# A nanobody against a Treponema UPF0235 protein

An arginine stands on a helix of the target, flanked by a glutamate and close to a patch of leucine, isoleucine and phenylalanine side chains. This is the binding site on UPF0235 protein DIC34_03085, from an unclassified Treponema, and the binder is a 122-residue nanobody. All the structures and binding outcomes here come from computation, and none has been measured.

The target sequence, which may be one domain of the protein: MISMNQAGDRVLLEVKVVPSASRTEIVGEKDGKLRVRVAAAPEDGKANLELRTFFAKLLGCSKSAAELVRGEKSRIKTLAFPASAAERLQALIGISDTVPPLIHRIEKA

The starting nanobody: QVQLVETGGGLVQAGGSLRLSCAASGNTSGIWSMGWYRQAPGKQRELVAAIFDIGTKFYADSVQGRFTISRDNAKNAVYLQMNSLTPEDTAVYFCNAKKIIPSDPSRLSKYWGQGTQVTVSS

This is the structural model for those sequences.
């Protein structure tokens, strides 16, 4: 599950970096952390830049607005995004969609 | 408005396979993600798999390695290949689409299919 808290007007995401020789991709969630494969060591600034770039594109914000706020040289990192990214971040793992639809939506559209 | 039409559900023996399809129609511009949720009797609905506009995929731990989501952009369709099915996979499977709201791109509109029953017998 994604760990989100109040940090002024920003939302936080905890990630665990899994070293890889291949492209960046999400490989699961465990213990409130999103596991992300990155072709760079977790201690390397290249991994940090790659994570910021990847999530900025996915969440629809600028790379400069996607900040690494903790874990610069750690496998466990915390990224911060503008509050405008919150809905996409929540939707990434389906947190807000637990209530089942029981009726077709045609009449509401 | 987006309409989602699901096909491919049914009854299958444990160990078997099914392929679910979901086609999106209507105003499909701005779809950010498509995916599948499921709800088993007595349980809350859960995300099974999703594919996003940039091509990345997400899978629930319980289906990782057995299920594969894929997309045909020309048809605005997503597919869920379900292999090595067990009775615990029995559920109603719902197609979902999330679309960027043009007037407020920080927000998403959500659309659901009617659901298709998947029953896995032992």
């Amino acid at each position: 599950m994604i760990s989100m808290n109040q940090a002024g007007d920003r939302v936080l995401l905890e990630v665990k970096v899994v070293p890889s020789a291949s492209r960046t991709e999400i490989v699961g969630e465990k213990d409130g952390k999103l596991r992300v494969r990155v072709a760079a060591a977790p201690e390397d600034g290249k991994a940090n830049l790659e994570l910021r770039t990847f999530f900025a594109k996915l969440l629809g914000c600028s790379k400069s607005a996607a900040e690494l706020v903790r874990g610069e040289k750690s496998r466990i990192k915390t990224l911060a995004f503008p509050a405008s990214a919150a809905e996409r971040l929540q939707a990434l793992i389906g947190i807000s969609d637990t209530v089942p639809p029981l009726i077709h939506r045609i009449e509401k559209a | 408005q987006v309409q989602l039409v699901e096909t491919g559900g049914g009854l299958v023996q444990a160990g078997g396979s099914l392929r679910l399809s979901c086609a999106a129609s209507g105003n499909t511009s701005g779809i950010w993600s498509m995916g599948w949720y499921r709800q088993a009797p007595g349980k809350q609905r859960e995300l099974v798999a999703a594919i996003f506009d940039i091509g990345t995929k997400f899978y629930a731990d319980s289906v990782q390695g057995r299920f594969t989501i894929s997309r045909d952009n020309a048809k605005n369709a997503v597919y869920l290949q379900m292999n090595s099915l067990t009775p615990e996979d029995t559920a109603v499977y719902f197609c979902n689409a999330k679309k960027i709201i043009p007037s407020d791109p920080s927000r998403l509109s959500k659309y659901w299919g009617q659901g298709t029953q998947v029953t896995v017998s032992s």

Residues are numbered sequentially along each chain, not by an antibody scheme. Mutations are always in the nanobody, and each mutant is made from and compared with the working design, the best one so far.

## 1. What does Ile100Pro + Ser106Asn do?

Both positions are in CDR3, where Ile100 rests against the target's Arg88 and Ser106 against its Ser84. Computed binding goes up, and this mutant becomes the working design. Asn106 still meets Ser84, while Pro100 only grazes Arg88. The contacts do not explain the gain, though proline may help by stiffening the loop.

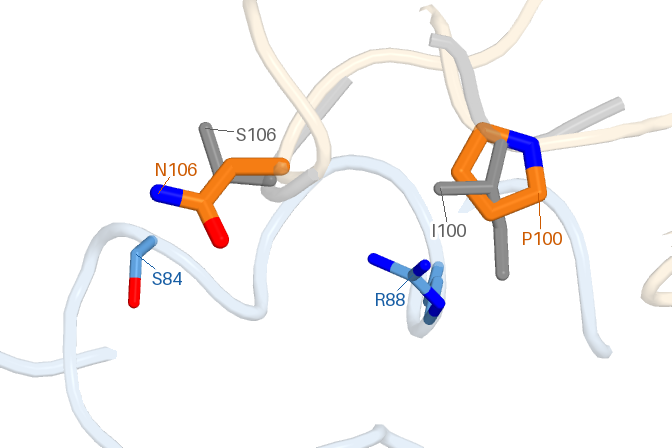
Ile100Pro + Ser106Asn beside the target's Ser84 and Arg88, with old side chains gray, new ones orange and target residues blue. In every panel, a dashed line is a polar contact in that particular model; some don't hold up in repeat predictions, and the text doesn't count them.

## 2. How does Phe58Gln + Leu108Pro fare?

Phe58 in CDR2 lies on the target's Ile26, Leu34 and Ile93. Leu108 in CDR3 leans on the target's Glu87 and Arg88, and its backbone hydrogen-bonds to Glu87. The mutant is predicted to bind much more weakly, and the model cannot place it reliably. Glutamine gives up a hydrophobic ring and proline has no backbone NH to donate, so either could be responsible.

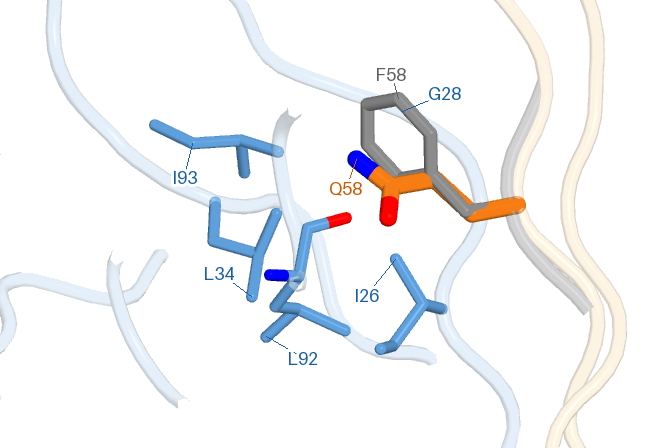
Phe58Gln, overlaid on the earlier pose, near the target's Ile26, Leu34 and Ile93.

## 3. What happens with Phe58Arg + Lys98Tyr?

Phe58 covers that same hydrophobic patch, while Lys98 in CDR3 touches the target's Ala91 and forms a salt bridge with its Asp97. This pair is superior by the score and is carried into the working design.

Arg58 stays against the target's Leu34, makes a salt bridge with Glu29, and hydrogen-bonds to the backbone of Leu92 and Ile93. Tyr98 keeps the Ala91 contact without the salt bridge. The nanobody's Tyr37 moves from the target's Asp97 to Ser96, and its Trp32 settles against the target's Leu58. Arginine plausibly suits a spot where hydrophobic surface borders an acid and backbone carbonyls, but the credit belongs to the pair.

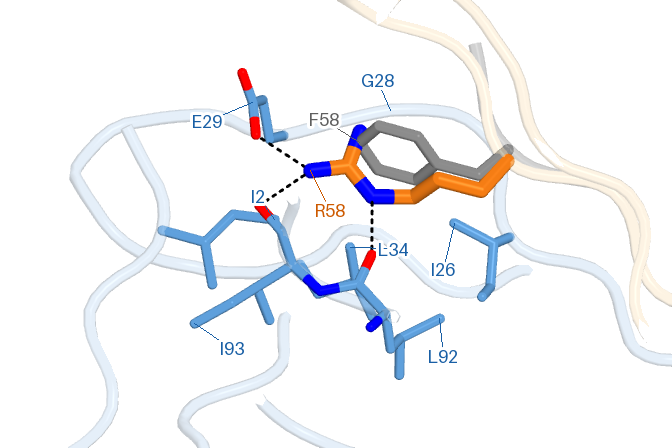
Phe58Arg among the target's Glu29, Leu34, Leu92 and Ile93.

## 4. Where does Arg58Ile + Tyr98Pro lead?

Arg58 links to the target's Glu29 and to the backbone of Leu92 and Ile93, and Tyr98 sits on the target's Ala91. Computed binding goes down sharply. The nanobody shifts, with Ile58 touching the target's Ile26 and Pro98 finding no lasting partner. Its framework also loses contact with the target's Glu29, Gly94 and Ser96. Isoleucine cannot replace arginine's polar bonds, and proline may distort the base of CDR3.

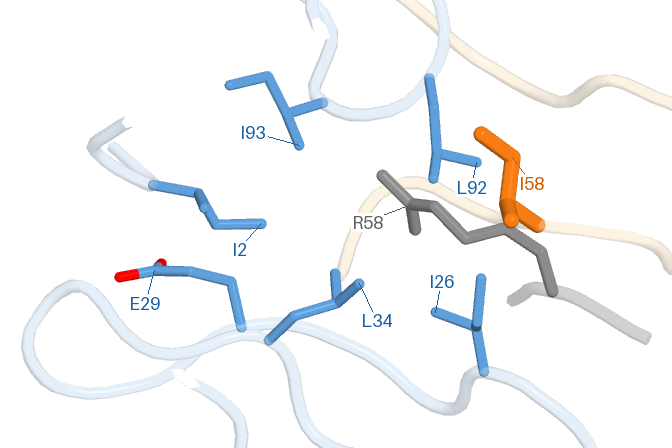
Arg58Ile near the target's Ile26, Glu29, Leu92 and Ile93.

## 5. What about Arg58Ser + Lys110Thr?

Arg58, with its salt bridge and backbone bonds, is changed alongside Lys110 of CDR3, which hydrogen-bonds to the backbone of the target's Ser96. The result is far inferior by the score. Again the pose moves: Ser58 meets the target's Ile26, and Thr110 just brushes its Thr98. Both new side chains are probably too short to reach the old partners.

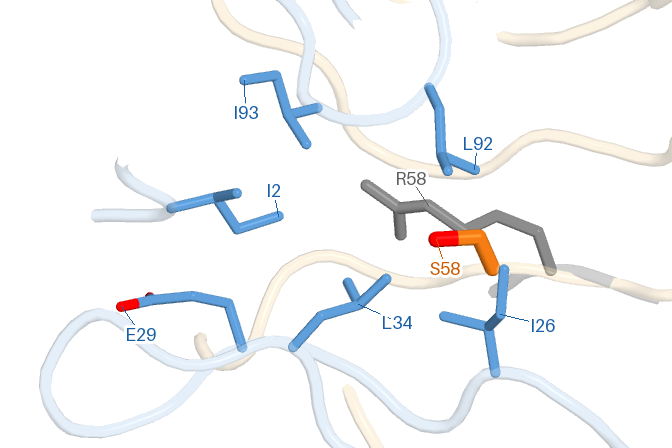
Arg58Ser with the target's Ile26, Glu29, Leu34 and Ile93.

## 6. What is the effect of Trp32Ala + Thr56His?

Trp32 in CDR1 contacts the target's Leu58, Arg88 and Ala91 and hydrogen-bonds to the backbone of that leucine. Thr56 in CDR2 touches the target's Ile26 and Phe54. Predicted binding is far weaker, and no dependable pose emerges. Alanine likely leaves a gap where the indole lay, and histidine may crowd threonine's place.

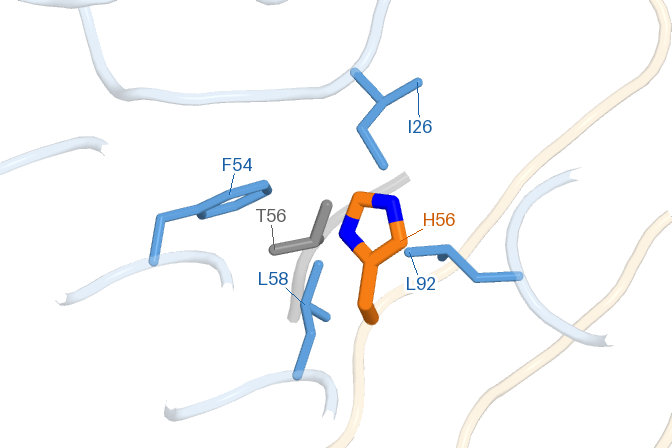
Thr56His beside the target's Ile26, Phe54, Leu58 and Leu92.

## 7. How does Phe52Pro + Leu108Arg compare?

Phe52 in CDR2 presses on the target's Leu58 and Leu92, and Leu108 on its Glu87 and Arg88. Computed binding goes down steeply, leaving the pose uncertain. Proline removes a ring from a hydrophobic surface and may bend the backbone, while Arg108 would bring positive charge near the target's Arg88. Their shares cannot be separated.

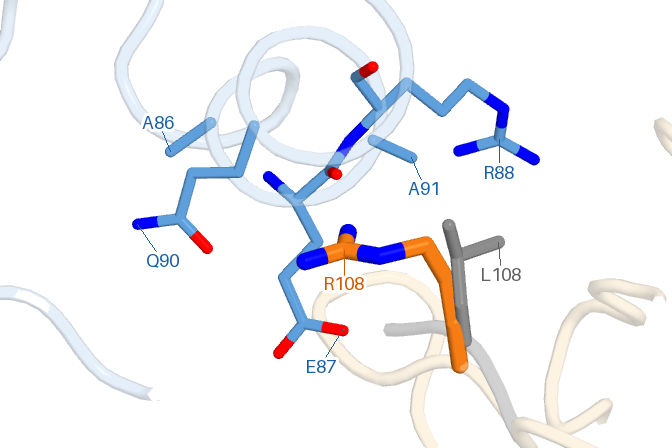
Leu108Arg, overlaid on the earlier pose, near the target's Glu87, Arg88 and Ala91.

## 8. What comes of Trp32Tyr + Asn106Gly?

Trp32 spans the target's Leu58, Arg88 and Ala91, and Asn106 touches its Ser84. Computed binding is about level, so the working design stays. Tyr32 preserves the hydrogen bond to the backbone of the target's Leu58 and still lies on Arg88, while Gly106 makes only faint contact. Another aromatic hydrogen-bond donor apparently can stand in for tryptophan.

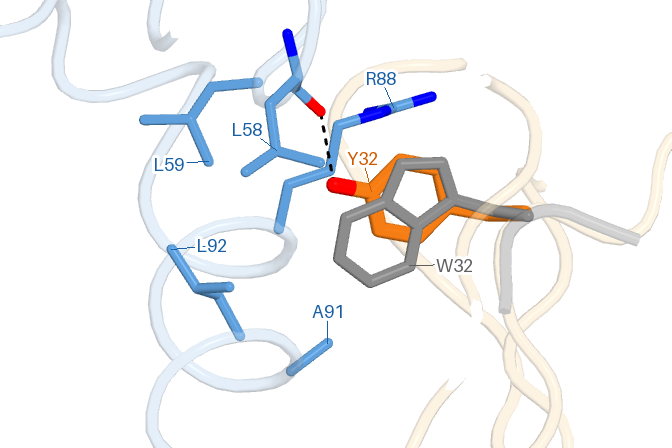
Trp32Tyr next to the target's Leu58, Arg88 and Ala91.

## 9. What does Phe52Leu + Leu108Asp do?

Phe52 contacts the target's Leu58 and Leu92, while Leu108 lies along its Glu87 and Arg88. This mutant is predicted to bind far more weakly and has no trustworthy pose. Leucine may cover the hydrophobic surface less fully than a ring, and aspartate would trade nonpolar packing for a negative charge beside the target's Glu87.

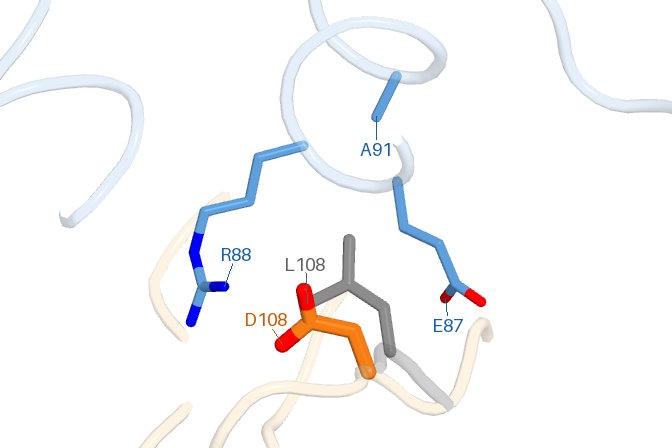
Leu108Asp, overlaid on the earlier pose, beside the target's Glu87, Arg88 and Ala91.

## 10. How does Asn106Ser + Ser109Ala turn out?

Asn106 meets the target's Ser84, whereas Ser109, also in CDR3, has no regular partner. By the score there is little difference, and neither mutation is kept. Ser106 touches Ser84 as before, and Ala109 makes no lasting contact. That serine can return so easily hints that Pro100 mattered more in the first mutant.

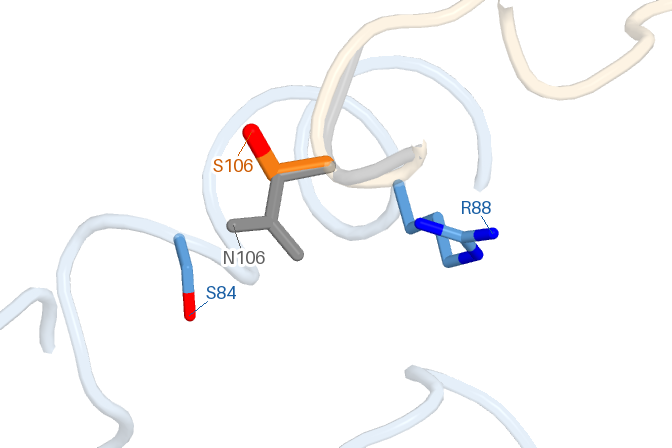
Asn106Ser near the target's Ser84 and Arg88, with the earlier nanobody overlaid on the new pose.

## 11. What happens with Phe52Ile + Tyr98Val?

These aromatic residues rest on the target's Leu58 and Leu92 (Phe52) and on its Ala91 (Tyr98). Computed binding goes down a long way. Ile52 still reaches both leucines, but Val98 loses Ala91. Elsewhere, the nanobody's Trp32 no longer packs against the target's Leu58, and its Arg107 loses a salt bridge to Glu87. Smaller, branched side chains may leave the interface too loosely filled.

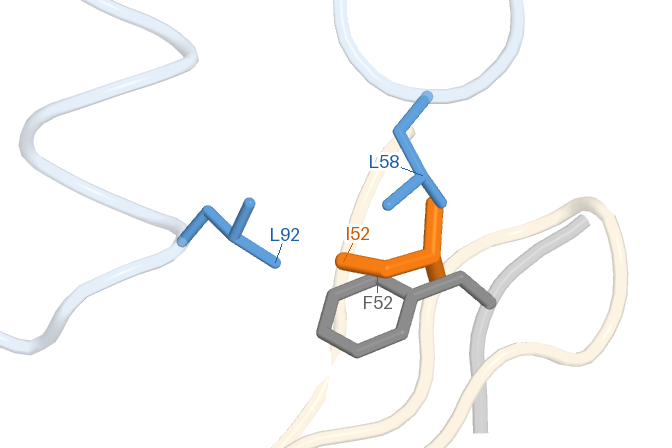
Phe52Ile against the target's Leu58 and Leu92.

## 12. What about Arg107Lys + Leu108His?

In CDR3, Arg107 pairs with the target's Glu87, and Leu108 contacts both Glu87 and Arg88. The mutant is inferior by the score. His108 keeps the backbone bond and adds hydrogen bonds to both residues, but Lys107 hardly reaches Glu87. Backbone-mediated bonds from the nanobody's Pro105 to the target's Arg88, and from its Arg58 to Ile93, also disappear. The new bonds seem not to repay these losses.

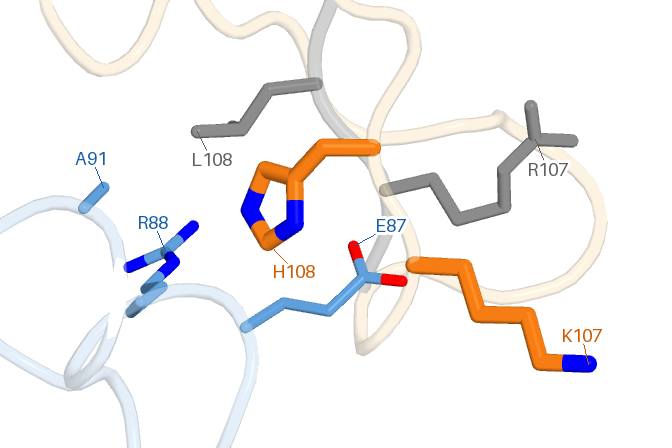
Arg107Lys + Leu108His beside the target's Glu87, Arg88 and Ala91.

## 13. Where does Tyr98Trp + Pro100Phe lead?

Tyr98 lies on the target's Ala91, and Pro100 only skims its Arg88. The mutant is predicted to bind more weakly. Trp98 retains Ala91 and Phe100 now packs against Arg88, yet the backbone of the nanobody's Pro105 loses its hydrogen bond to that arginine. Extra bulk, or the loss of proline's rigidity, may reshape CDR3.

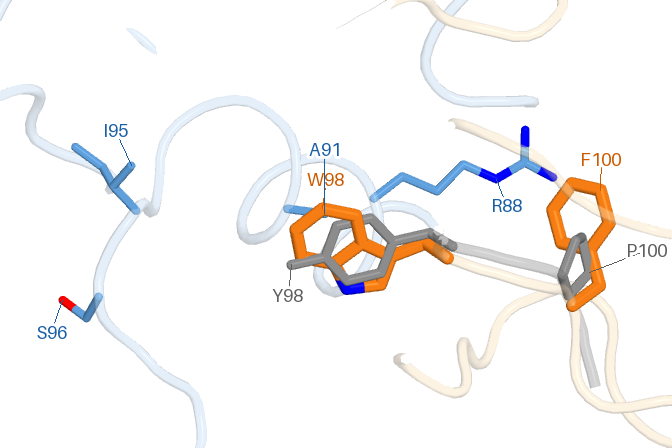
Tyr98Trp + Pro100Phe near the target's Arg88, Ala91, Ile95 and Ser96.

## 14. How does Ile54Gln + Thr56Tyr fare?

In CDR2, Ile54 contacts the target's Lys57 and Leu58, and Thr56 its Ile26 and Phe54. This mutant is much inferior by the score. Gln54 retains only a glancing contact with Lys57, while Tyr56 lies on the target's Phe54 and Leu58 and leaves Ile26. New contacts elsewhere, including a salt bridge from the nanobody's Asp61 to the target's Arg35, do not compensate. A polar residue and a bulky ring probably fit this hydrophobic surface less closely.

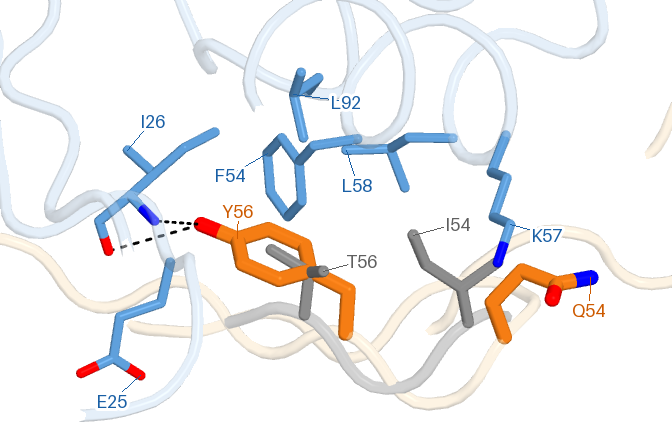
Ile54Gln + Thr56Tyr among the target's Ile26, Phe54, Lys57 and Leu58.

## 15. What is the effect of Tyr98Phe + Asn106Gln?

Tyr98 touches the target's Ala91, and Asn106 its Ser84. Computed binding is essentially unchanged, and the working design stands. Phe98 and Gln106 keep the same partners, which suggests that the tyrosine hydroxyl contributes little.

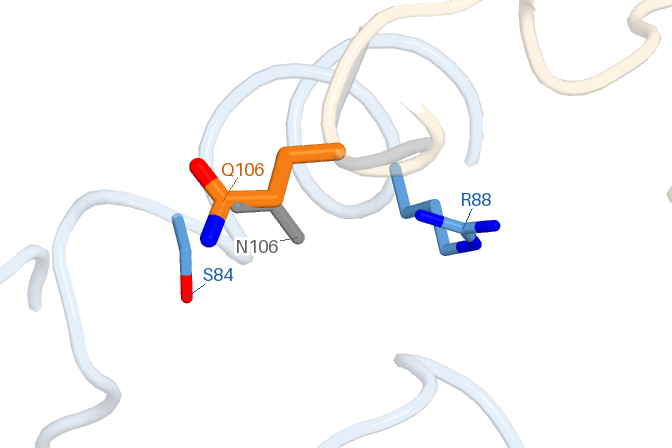
Asn106Gln beside the target's Ser84 and Arg88.

## 16. What comes of Trp32Leu + Asn106His?

Trp32 bonds to the backbone of the target's Leu58 and packs between that residue, Arg88 and Ala91. Asn106 sits by the target's Ser84. Predicted binding is much weaker, and the model settles on no firm pose. Since position 106 has accepted several side chains, Leu32 is the likelier cause: unlike tryptophan and tyrosine, it offers neither a ring nor a side-chain hydrogen bond.

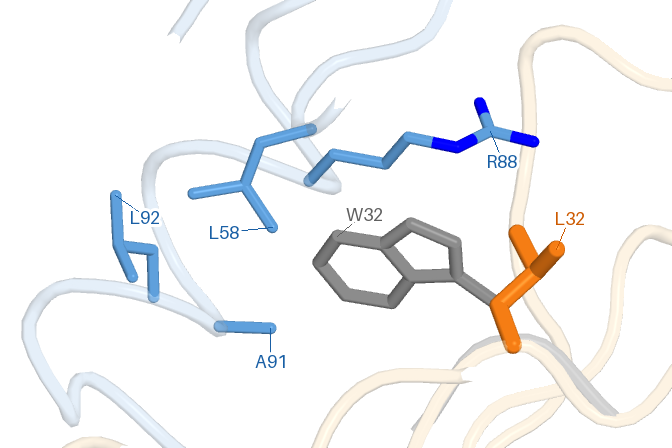
Trp32Leu, overlaid on the earlier pose, near the target's Leu58, Arg88 and Ala91.

## 17. How does Ile54Met + Asn106Leu compare?

Ile54 rests on the target's Lys57 and Leu58, and Asn106 on its Ser84. Computed binding goes down. Both new residues keep those partners, while the nanobody's Thr56 loses the target's Phe54 and its Phe52 gains Ala91. The contacts give no clear explanation, although flexible methionine may fit less snugly than isoleucine.

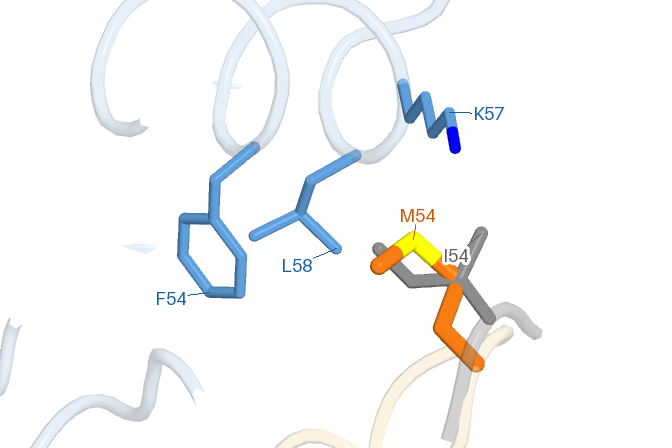
Ile54Met next to the target's Phe54, Lys57 and Leu58.

## 18. What does Thr56Ser + Leu108Ser do?

Thr56 meets the target's Ile26 and Phe54, and Leu108 its Glu87 and Arg88. The pair is far inferior by the score. Ser56 loses Ile26, and Ser108 keeps only the backbone bond to Glu87. The nanobody's Trp32 also comes away from the target's Leu58. Removing nonpolar surface at two separate places probably loosens the whole fit.

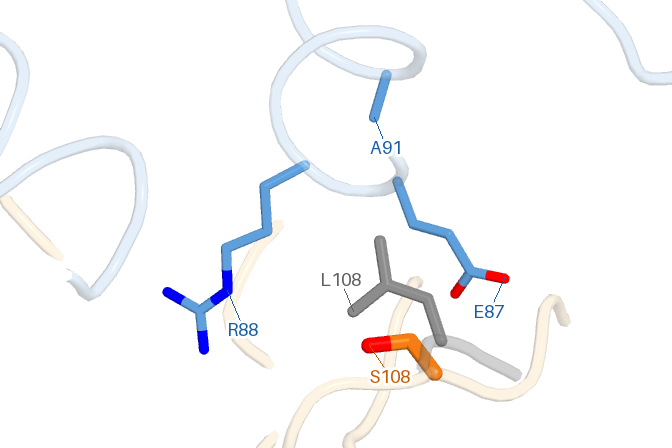
Leu108Ser beside the target's Glu87, Arg88 and Ala91.

## 19. What happens with Lys57Val + Pro105Glu?

The nanobody's Lys57, in CDR2, lightly touches the target's Ile26, and Pro105 in CDR3 bonds through its backbone to the target's Arg88. The mutant is predicted to bind about as tightly as before and is not adopted. Val57 is just as peripheral, and Glu105 keeps the backbone bond, though the nanobody's Arg58 rearranges some contacts. Neither side chain appears to matter much.

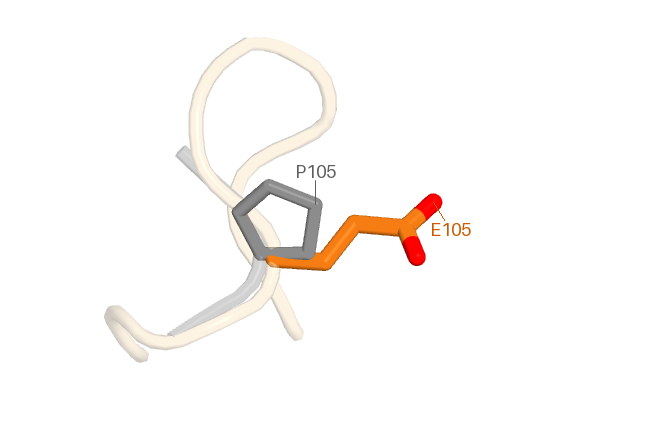
Pro105Glu, with no target residue near enough to be drawn.

## Which design comes out on top?

The best design is mutant 3, which carries Phe58Arg + Lys98Tyr + Ile100Pro + Ser106Asn. It is predicted to bind far more tightly than the starting nanobody, and its interface is modelled with confidence.

Its sequence: QVQLVETGGGLVQAGGSLRLSCAASGNTSGIWSMGWYRQAPGKQRELVAAIFDIGTKRYADSVQGRFTISRDNAKNAVYLQMNSLTPEDTAVYFCNAYKPIPSDPNRLSKYWGQGTQVTVSS

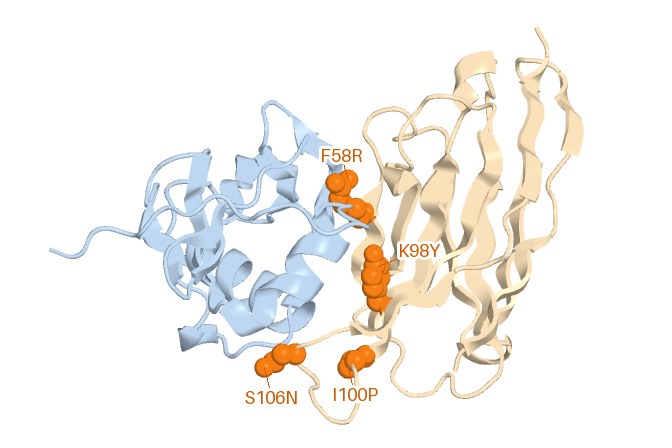
The whole final complex, with the target pale blue, the nanobody pale orange and the side chains that differ from the start shown as orange spheres.

## What does this target want from a binder?

Because the mutations come in pairs, preferences at single positions are inferences. Over the target's Leu58, Arg88, Ala91 and Leu92, the predictions favor aromatic rings: tryptophan or tyrosine at nanobody position 32, where a hydrogen-bond donor is also useful, phenylalanine at 52, and tyrosine or phenylalanine at 98. Compact, branched Ile54 and Thr56 on the nanobody suit the neighboring hydrophobic surface.

At nanobody position 58 they favor arginine, which reaches the target's Glu29 and the backbone of Leu92 and Ile93. In CDR3 they favor Pro100, Arg107 to pair with the target's Glu87, and Leu108 to pack along Glu87 and Arg88, with Lys110 left in reach of the target's Ser96. Nanobody positions 57, 105, 106 and 109 look more forgiving.

The predictions disfavor replacing the central rings with aliphatic residues, shortening Arg58, putting polar or charged side chains at 108, and introducing proline at 52, 98 or 108. Added bulk or new hydrogen bonds bring no predicted benefit when existing contacts are lost along the way.